The target is an anti-sigma factor antagonist: MQATMQQDGSKAIIKLSGSFTFEVHREFKQVTNSALERNDITALEIDLGDVDYMDSAALGMLLLLNERSAGRKISLVNCKGTVRSVLDIANFSKIFEIH

The starting antibody Fv, numbered sequentially along each chain: VH: QVQLVQSGAEVKKPGSSVKVSCKASGGTFSTYSIHWVRQAPGQGLEWIGRIDLLFVTTNYNQKFKGRATITADKSTSTAYMELSSLRSEDTAVYYCARDTHPSLFILQYWGQGTLVTVSS VL: QIQLTQSPSSLSASVGDRVTITCSASSSIFEIYWYQQKPGKAPKAWIYYTDYLQSGVPSRFSGSGSGTDYTLTISSLQPEDFATYYCQQQSSYTSTFGGGTKVEIK

This is the structural model for those sequences.
């Protein structure tokens, strides 16, 4: 998995690619912490459009991110294929804005 | 509030099996993992295995592969751990624990423990 | 399967002491988790992802490490800190615990 971050005003856009599993948690932790440490970031957007596989640990990491976000809005975008199916089965639309 | 309530203490003979239950309440049972951990008297913690309730997959400590079976019944929000071919060294308190974030192994919620005594 | 070796297995310390507990893995791991257990009670999650404190854990606790070597440090030991501490690792969706470190009153 690769992860990149861009800032668009007060929103951090984090783009993930490849397999989103526990093995990549350090990269995910590092990138998301970089966003959360900034006072000028009030929302996060997680772009899953290039993620080809996602397991339950990815769901856990997203939930942990939400818990640590201190009320910032988190959106999951470009969710399609198996990624969307996993998010739907987990009922993540009750927690995250999903596009 | 998440609560885990386990079945009561059991006394078993060598060679028999035990099935310990763990009923979860609070939170969403189907989006979490349930882990089983044991602790022999005066000893440390020993991880037995887990069940991922979303994808219904299991993983076991190699030491218990072939003897331990972890299952769940989503309709009753109950997980089970069955240990077969019991020996005296299987005497322990058996805990269930709930992973607060699926598959991250952050075991924040624990049952009260079930003492299983194996004696002839 | 990855083995975790905790050191020391027990220690005696006084209130106010700095206490350091180590956890060494048989091969490189990603993160370490720490649990506190008092006699007759289930363990409590204490530190996750090597250095993140669980909610309610006092700031005198800290975690650090990477690769095979990890530590839990208590900067100034308090009476409520006398307990047994366990490390835990996860790899390939299986887990092992360390043998524990008992912290006792001197």
């Amino acid at each position: 998995m690769q992860a990149t971050m861009q800032q668009d005003g007060s929103k951090a856009i984090i783009k993930l690619s490849g397999s989103f599993t526990f093995e990549v948690h350090r990269e995910f932790k590092q990138v998301t912490n970089s966003a959360l440490e900034r006072n000028d970031i009030t929302a996060l957007e997680i772009d899953l459009g290039d993620v080809d596989y996602m397991d339950s640990a990815a769901l856990g990491m997203l939930l942990l991110l939400n818990e640590r976000s201190a009320g910032r809005k988190i959106s999951l975008v470009n969710c399609k294929g198996t990624v969307r199916s996993v998010l739907d089965i987990a009922n993540f639309s009750k927690i995250f804005e999903i596009h | 509030q998440v609560q885990l309530v386990q079945s009561g203490a059991e006394v078993k003979k060598p060679g028999s099996s035990v099935k310990v239950s763990c009923k979860a309440s609070g939170g969403t049972f189907s989006t979490y993992s349930i882990h089983w951990v044991r602790q022999a008297p005066g000893q440390g913690l020993e991880w037995i295995g887990r069940i991922d309730l979303l994808f219904v997959t299991t993983n076991y400590n190699q030491k218990f592969k072939g003897r331990a079976t972890i299952t769940a019944d989503k309709s009753t929000s109950t997980a089970y751990m069955e240990l077969s071919s019991l020996r005296s060294e299987d005497t322990a308190v058996y805990y269930c624990a709930r992973d607060t974030h699926p598959s991250l192994f952050i075991l924040q919620y624990w049952g009260q423990g079930t003492l299983v005594t194996v004696s002839s | 399967q990855i083995q975790l070796t905790q050191s020391p297995s027990s220690l005696s310390a006084s209130v106010g002491d700095r206490v350091t507990i180590t956890c060494s893995a048989s091969s490189s791991i990603f993160e370490i988790y720490w649990y506190q257990q008092k006699p007759g009670k289930a363990p409590k999650a204490w530190i996750y992802y090597t250095d993140y404190l669980q909610s309610g854990v006092p700031s005198r606790f800290s975690g650090s490490g990477s690769g095979t070597d990890y530590t839990l440090t208590i900067s100034s030991l308090q009476p409520e800190d006398f307990a047994t501490y366990y490390c835990q690792q996860q790899s390939s969706y299986t887990s092992t615990f360390g043998g524990g470190t008992k912290v006792e009153i001197k």

All structures and binding effects here come from computed models of the complex, not from measurements.

Q: Light-chain Y48, in the framework, rests against target L64. Is Y48W predicted to gain or lose affinity compared with the parent, meaning the best design so far?

A: It loses a great deal of predicted affinity. Tryptophan still reaches target L64, but light-chain E31 loses its polar bonds to target H25 and R26. The larger ring may disturb the surrounding fit.

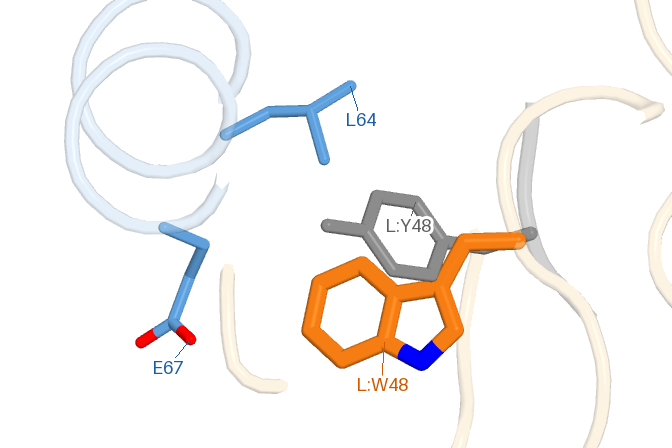
Light-chain Y48W near target L64 and E67, with the parent overlaid on the new pose (old side chain gray, new orange, target blue). Each close-up shows one of several predicted models, with close polar atoms joined by dashes; the text goes by what most predictions agree on, which may be fewer bonds.

Q: Heavy-chain H101, in CDR-H3, lies against target G60, L63 and L64 and hydrogen-bonds to E67. Does H101E weaken or strengthen the modelled grip?

A: It weakens it severely, and no reliable pose emerges. A negative charge probably sits badly beside the target's leucines and acidic E67.

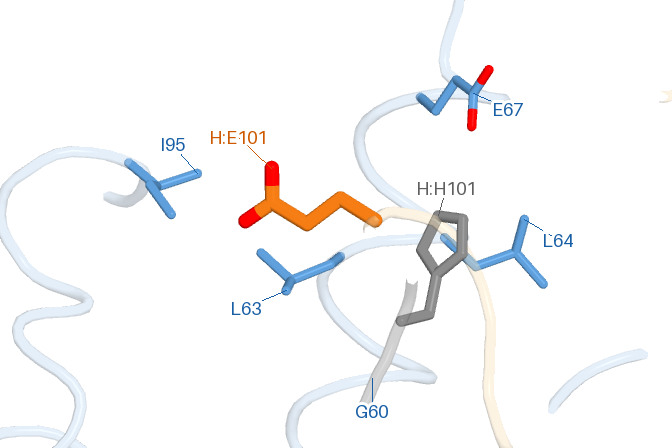
Heavy-chain H101E with target G60, L63, L64 and E67.

Q: Does light-chain Y48G, which removes the ring touching target L64, improve predicted affinity?

A: No, it drops sharply. Glycine makes no lasting contact, the pose shifts, and heavy-chain H101 leaves target G60 and L64. The tyrosine seems to help position the antibody.

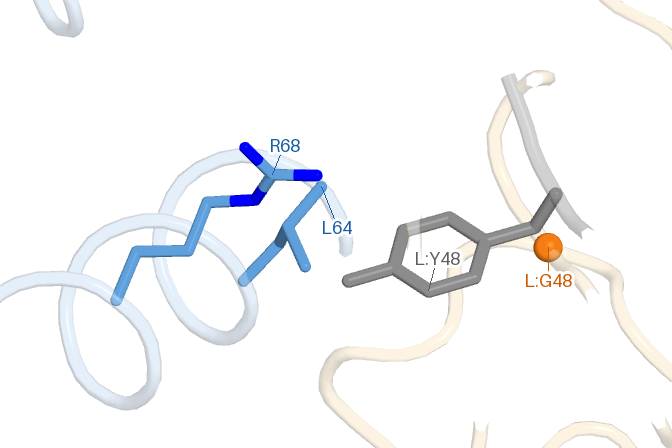
Light-chain Y48G with target L64 and R68.

Q: Light-chain Y52, in CDR-L2, leans on target K29 and R68 and hydrogen-bonds to N33. True or false: Y52L is predicted to bind less tightly than the parent.

A: True. Leucine only grazes target L64 and R68. It probably lacks the reach to cover the long basic side chains, and it has no hydroxyl to offer target N33.

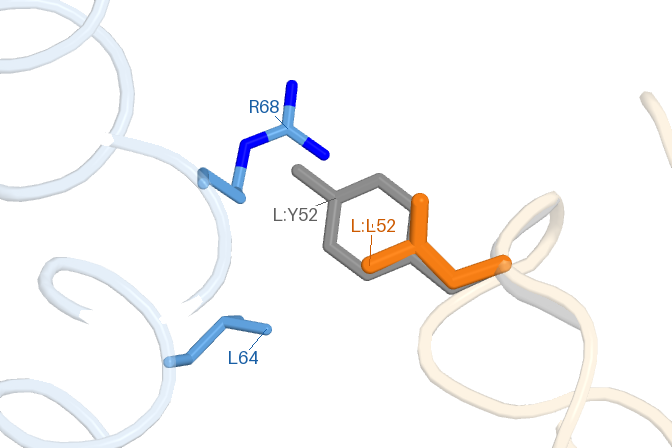
Light-chain Y52L near target L64 and R68, with the parent overlaid on the new pose.

Q: Heavy-chain P102, in CDR-H3, touches target S56 and L63. Would you keep or drop P102R?

A: Drop it; predicted binding suffers badly. Arginine merely brushes target L63 and E67, the pose moves, and heavy-chain H101 loses target G60 and L64. Compact, rigid proline likely holds the loop in a shape that fits this helix.

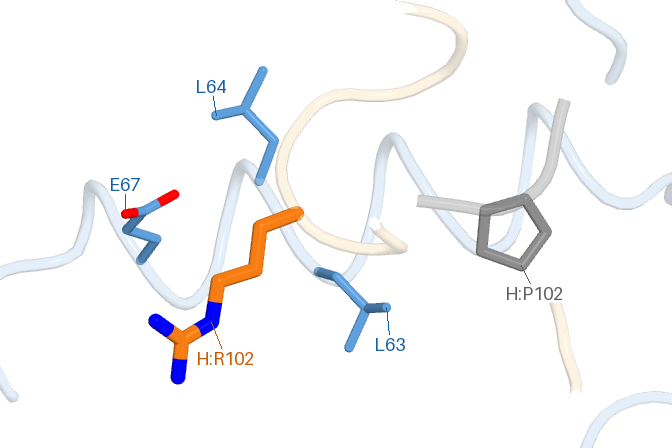
Heavy-chain P102R near target L63, L64 and E67, with the parent overlaid on the new pose.

Q: Heavy-chain F55, in CDR-H2, sits against target S56 and V86. Does the F55L candidate gain or lose computed affinity?

A: It loses heavily. The complex has no trustworthy pose, so new contacts cannot be read. One inference is that this patch needs a broad, flat ring, which leucine cannot replace.

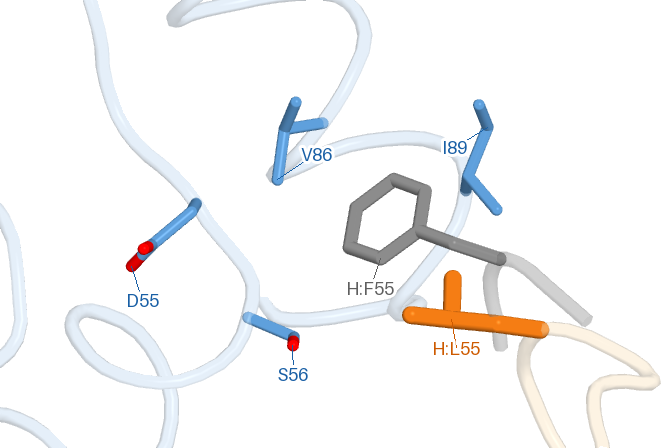
Heavy-chain F55L with target D55, S56, V86 and I89.

Q: Heavy-chain L104, in CDR-H3, nestles among target F22, A57, G60, M61 and L64. Can you tell whether L104I improves affinity?

A: It does not; predicted affinity falls steeply. Isoleucine retains only target G60 and L64. Branching closer to the backbone probably keeps it from filling this hydrophobic pocket, despite its equal size.

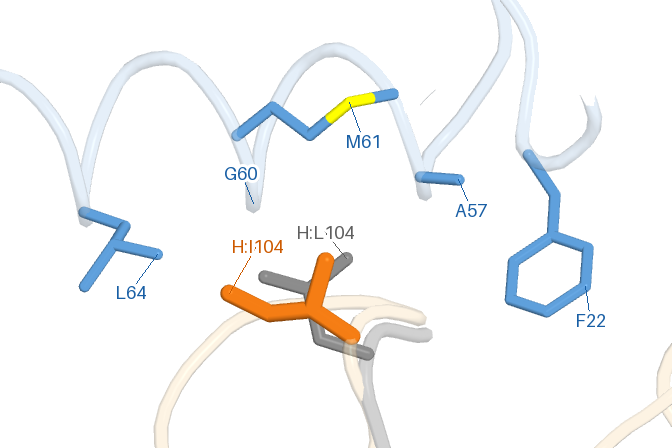
Heavy-chain L104I with target F22, A57, G60, M61 and L64.

Q: Light-chain F30, in CDR-L1, touches target H25, and its backbone hydrogen-bonds to target R26. True or false: F30Q binds less tightly in the model.

A: False; it is predicted to bind more tightly and becomes the parent. Glutamine keeps the bond to target R26, lies against E23 and hydrogen-bonds to that residue's backbone. An amide may suit this polar loop.

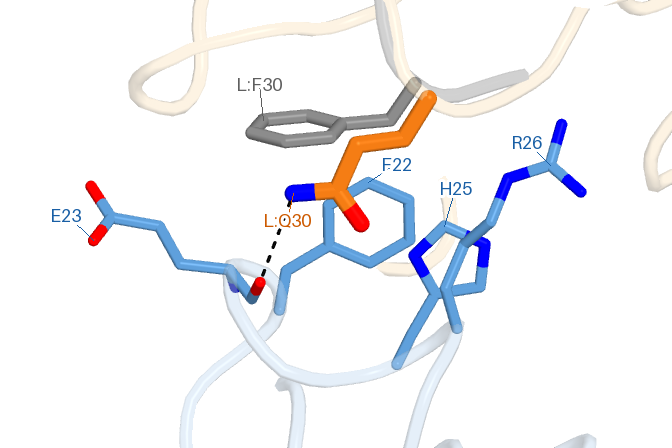
Light-chain F30Q with target F22, E23, H25 and R26.

Q: In this parent, light-chain Y48 touches target L64 and also hydrogen-bonds to R68. Would you keep or drop Y48N?

A: Drop it; modelled binding suffers. Asparagine holds no steady contact and is probably too short. With larger and smaller replacements both losing, tyrosine appears well sized for this gap.

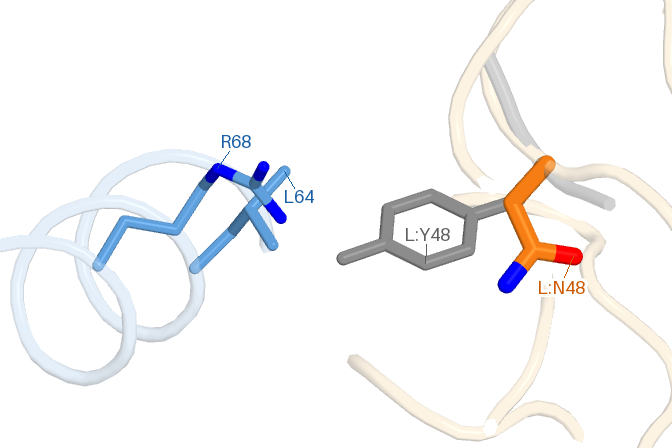
Light-chain Y48N with target L64 and R68.

Q: Heavy-chain T31, in CDR-H1, has no stable contact with the target. Does T31I gain or lose affinity?

A: It gains predicted affinity, and the swap is carried forward. Isoleucine lightly touches target L63, perhaps extending the hydrophobic interface. Elsewhere, light-chain Q30 gains a hydrogen bond to the backbone of target H25 while heavy-chain S103 loses one to target S56, so the contacts explain the gain only partly.

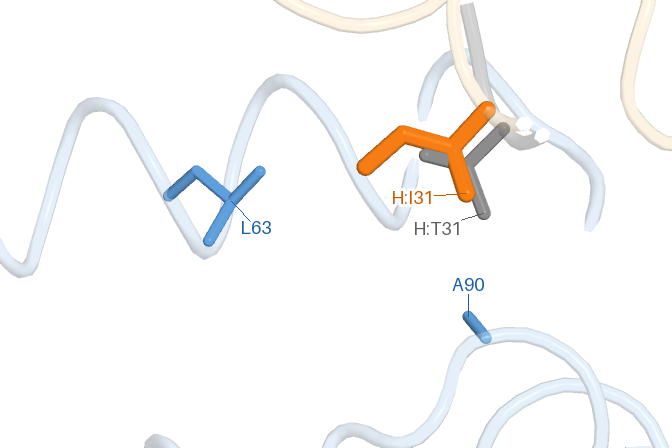
Heavy-chain T31I with target L63 and A90.

Q: Light-chain S92, in CDR-L3, hydrogen-bonds through its backbone to target E23. Does S92L weaken or strengthen the grip?

A: Neither; the predicted grip is essentially unchanged, and the parent stays. Leucine skims target T21, E23 and D55 without that bond. This polar edge probably offers a greasy side chain little to bury against.

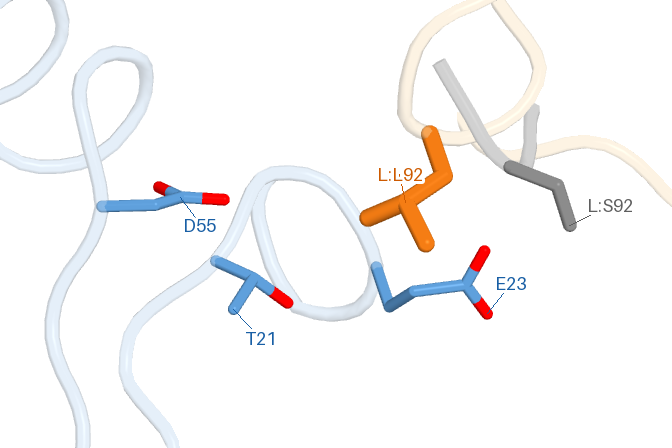
Light-chain S92L with target T21, E23 and D55.

Q: Heavy-chain H101 still spans target G60, L63 and L64 and bonds to E67. Does H101S improve affinity?

A: No, computed affinity drops. Serine touches only target G60. Taken with the glutamate candidate, this suggests that histidine serves by both covering the leucines and offering a hydrogen bond to the acid.

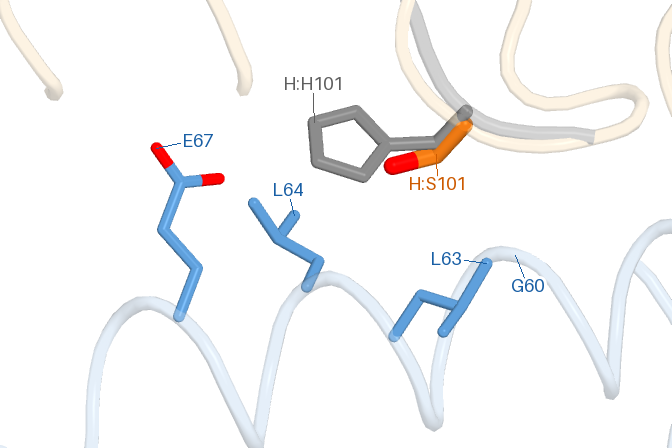
Heavy-chain H101S with target G60, L63, L64 and E67.

Q: Heavy-chain Q108, in CDR-H3, makes no persistent target contact. True or false: Q108G is expected to bind less tightly than the parent.

A: False; predicted binding tightens, and this candidate becomes the parent. Glycine makes no steady contact either. Heavy-chain I31 now meets target A90, while light-chain contacts around target H25 and R26 rearrange. The loop may settle differently, but the contacts give no clear explanation.

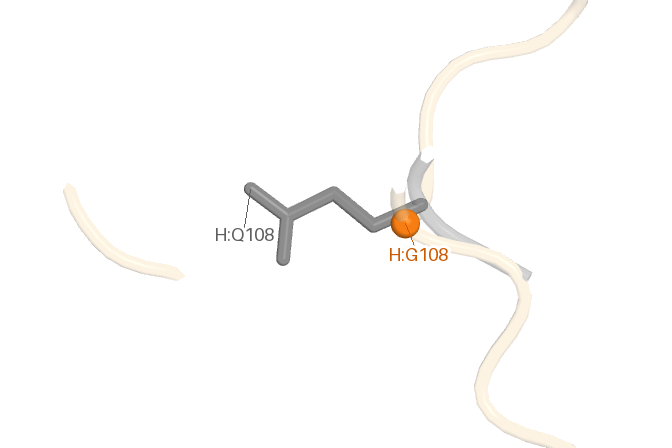
Heavy-chain Q108G, with no target residue close enough to draw.

Q: Light-chain Q30 now hydrogen-bonds to the target backbone at E23 and R26 and rests on H25 and R26. Would you keep or drop the reverse swap, Q30F?

A: Either way; predicted binding hardly shifts, so glutamine stays. Phenylalanine spreads over target F22, E23, H25 and R26, apparently making up for the lost hydrogen bonds. Glutamine's earlier advantage may depend on the rest of the design.

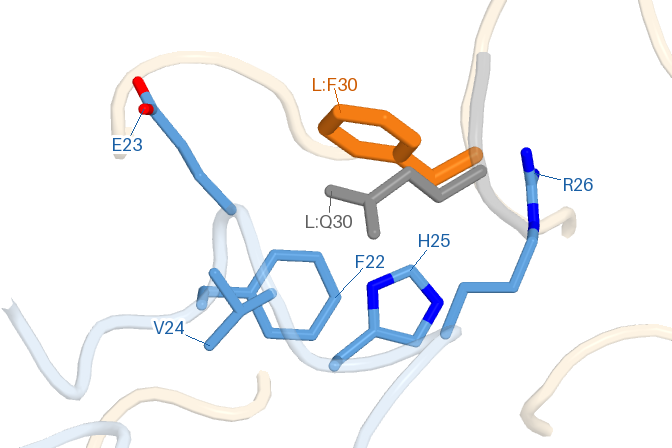
Light-chain Q30F with target F22 through R26.

Q: Light-chain Q30Y replaces the same backbone-bonding glutamine with tyrosine. Does this candidate gain or lose affinity?

A: Neither; modelled affinity is conserved, and the parent stands. Tyrosine covers the same target residues as phenylalanine, and its backbone bonds to target R26. Ring packing again seems a fair trade for the amide's bonds.

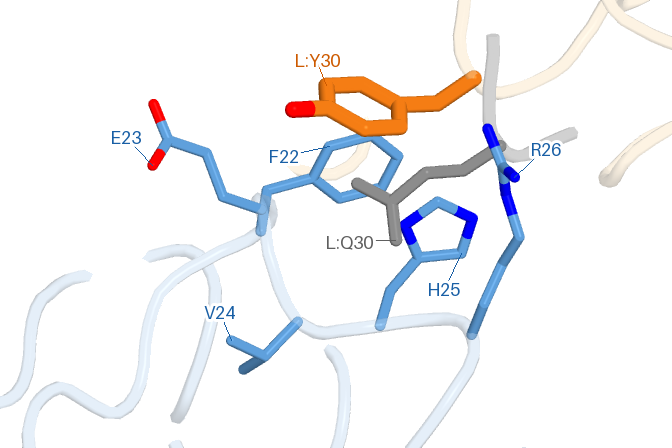
Light-chain Q30Y with target F22 through R26.

Q: Light-chain Y49, in CDR-L2, contacts target H25, K29 and L64, and its backbone hydrogen-bonds to that lysine. Does Y49S weaken or strengthen the grip?

A: Neither; the computed grip is about the same, and the swap is not carried forward. Serine keeps only the backbone bond, while light-chain Q30 and E31 gain hydrogen bonds to target H25. These may compensate for the missing ring.

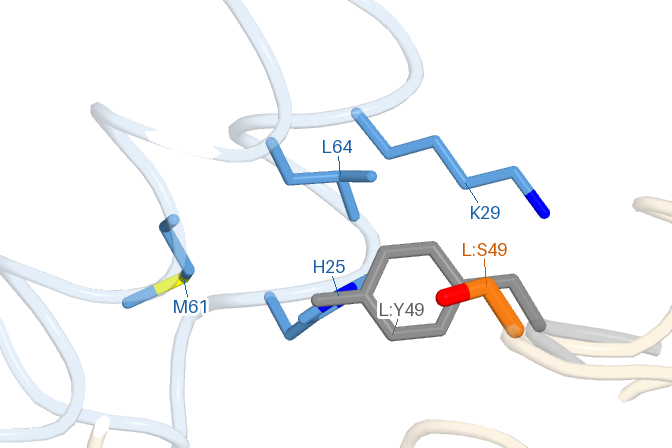
Light-chain Y49S with target H25, K29, M61 and L64.

The best design overall carries light-chain F30Q and heavy-chain T31I/Q108G. Its interface is modelled with confidence, and it is predicted to bind far better than the start: VH: QVQLVQSGAEVKKPGSSVKVSCKASGGTFSIYSIHWVRQAPGQGLEWIGRIDLLFVTTNYNQKFKGRATITADKSTSTAYMELSSLRSEDTAVYYCARDTHPSLFILGYWGQGTLVTVSS VL: QIQLTQSPSSLSASVGDRVTITCSASSSIQEIYWYQQKPGKAPKAWIYYTDYLQSGVPSRFSGSGSGTDYTLTISSLQPEDFATYYCQQQSSYTSTFGGGTKVEIK

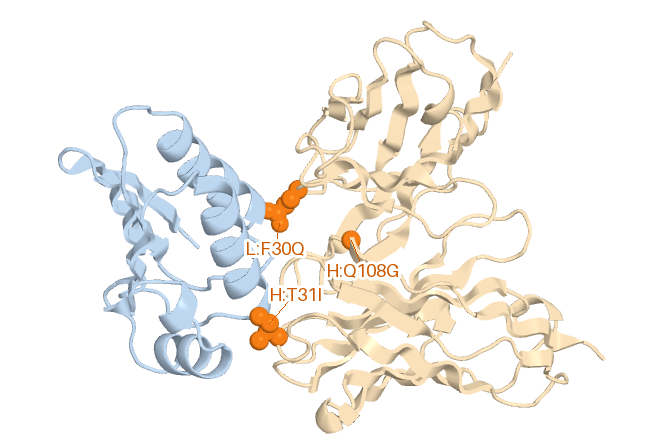
The final complex, with the target pale blue, the binder pale orange and the side chains that differ from the start as orange spheres.

Against this target, the predictions favor a close fit to the hydrophobic surface formed by its F22 and the helix from A57 to L64. On the heavy chain, that means leucine at 104 for the pocket, proline at 102 beside it, histidine at 101 to reach target E67, and phenylalanine at 55 against target S56 and V86. On the light chain, they favor tyrosine at 48 over target L64 and at 52 against target K29, N33 and R68. Light-chain E31 and D51 form salt bridges with target K29 in the model, though no candidate tests them.

Away from that core, the predictions favor isoleucine at heavy-chain 31 and glycine at heavy-chain 108. With those in place, light-chain 30 accepts glutamine, phenylalanine or tyrosine, and light-chain 49 can do without its ring. They argue against an acidic or small residue at heavy-chain 101, arginine at heavy-chain 102, resizing light-chain Y48, and even mild-looking swaps such as heavy-chain L104I, heavy-chain F55L or light-chain Y52L, where shape appears to matter as well as hydrophobicity.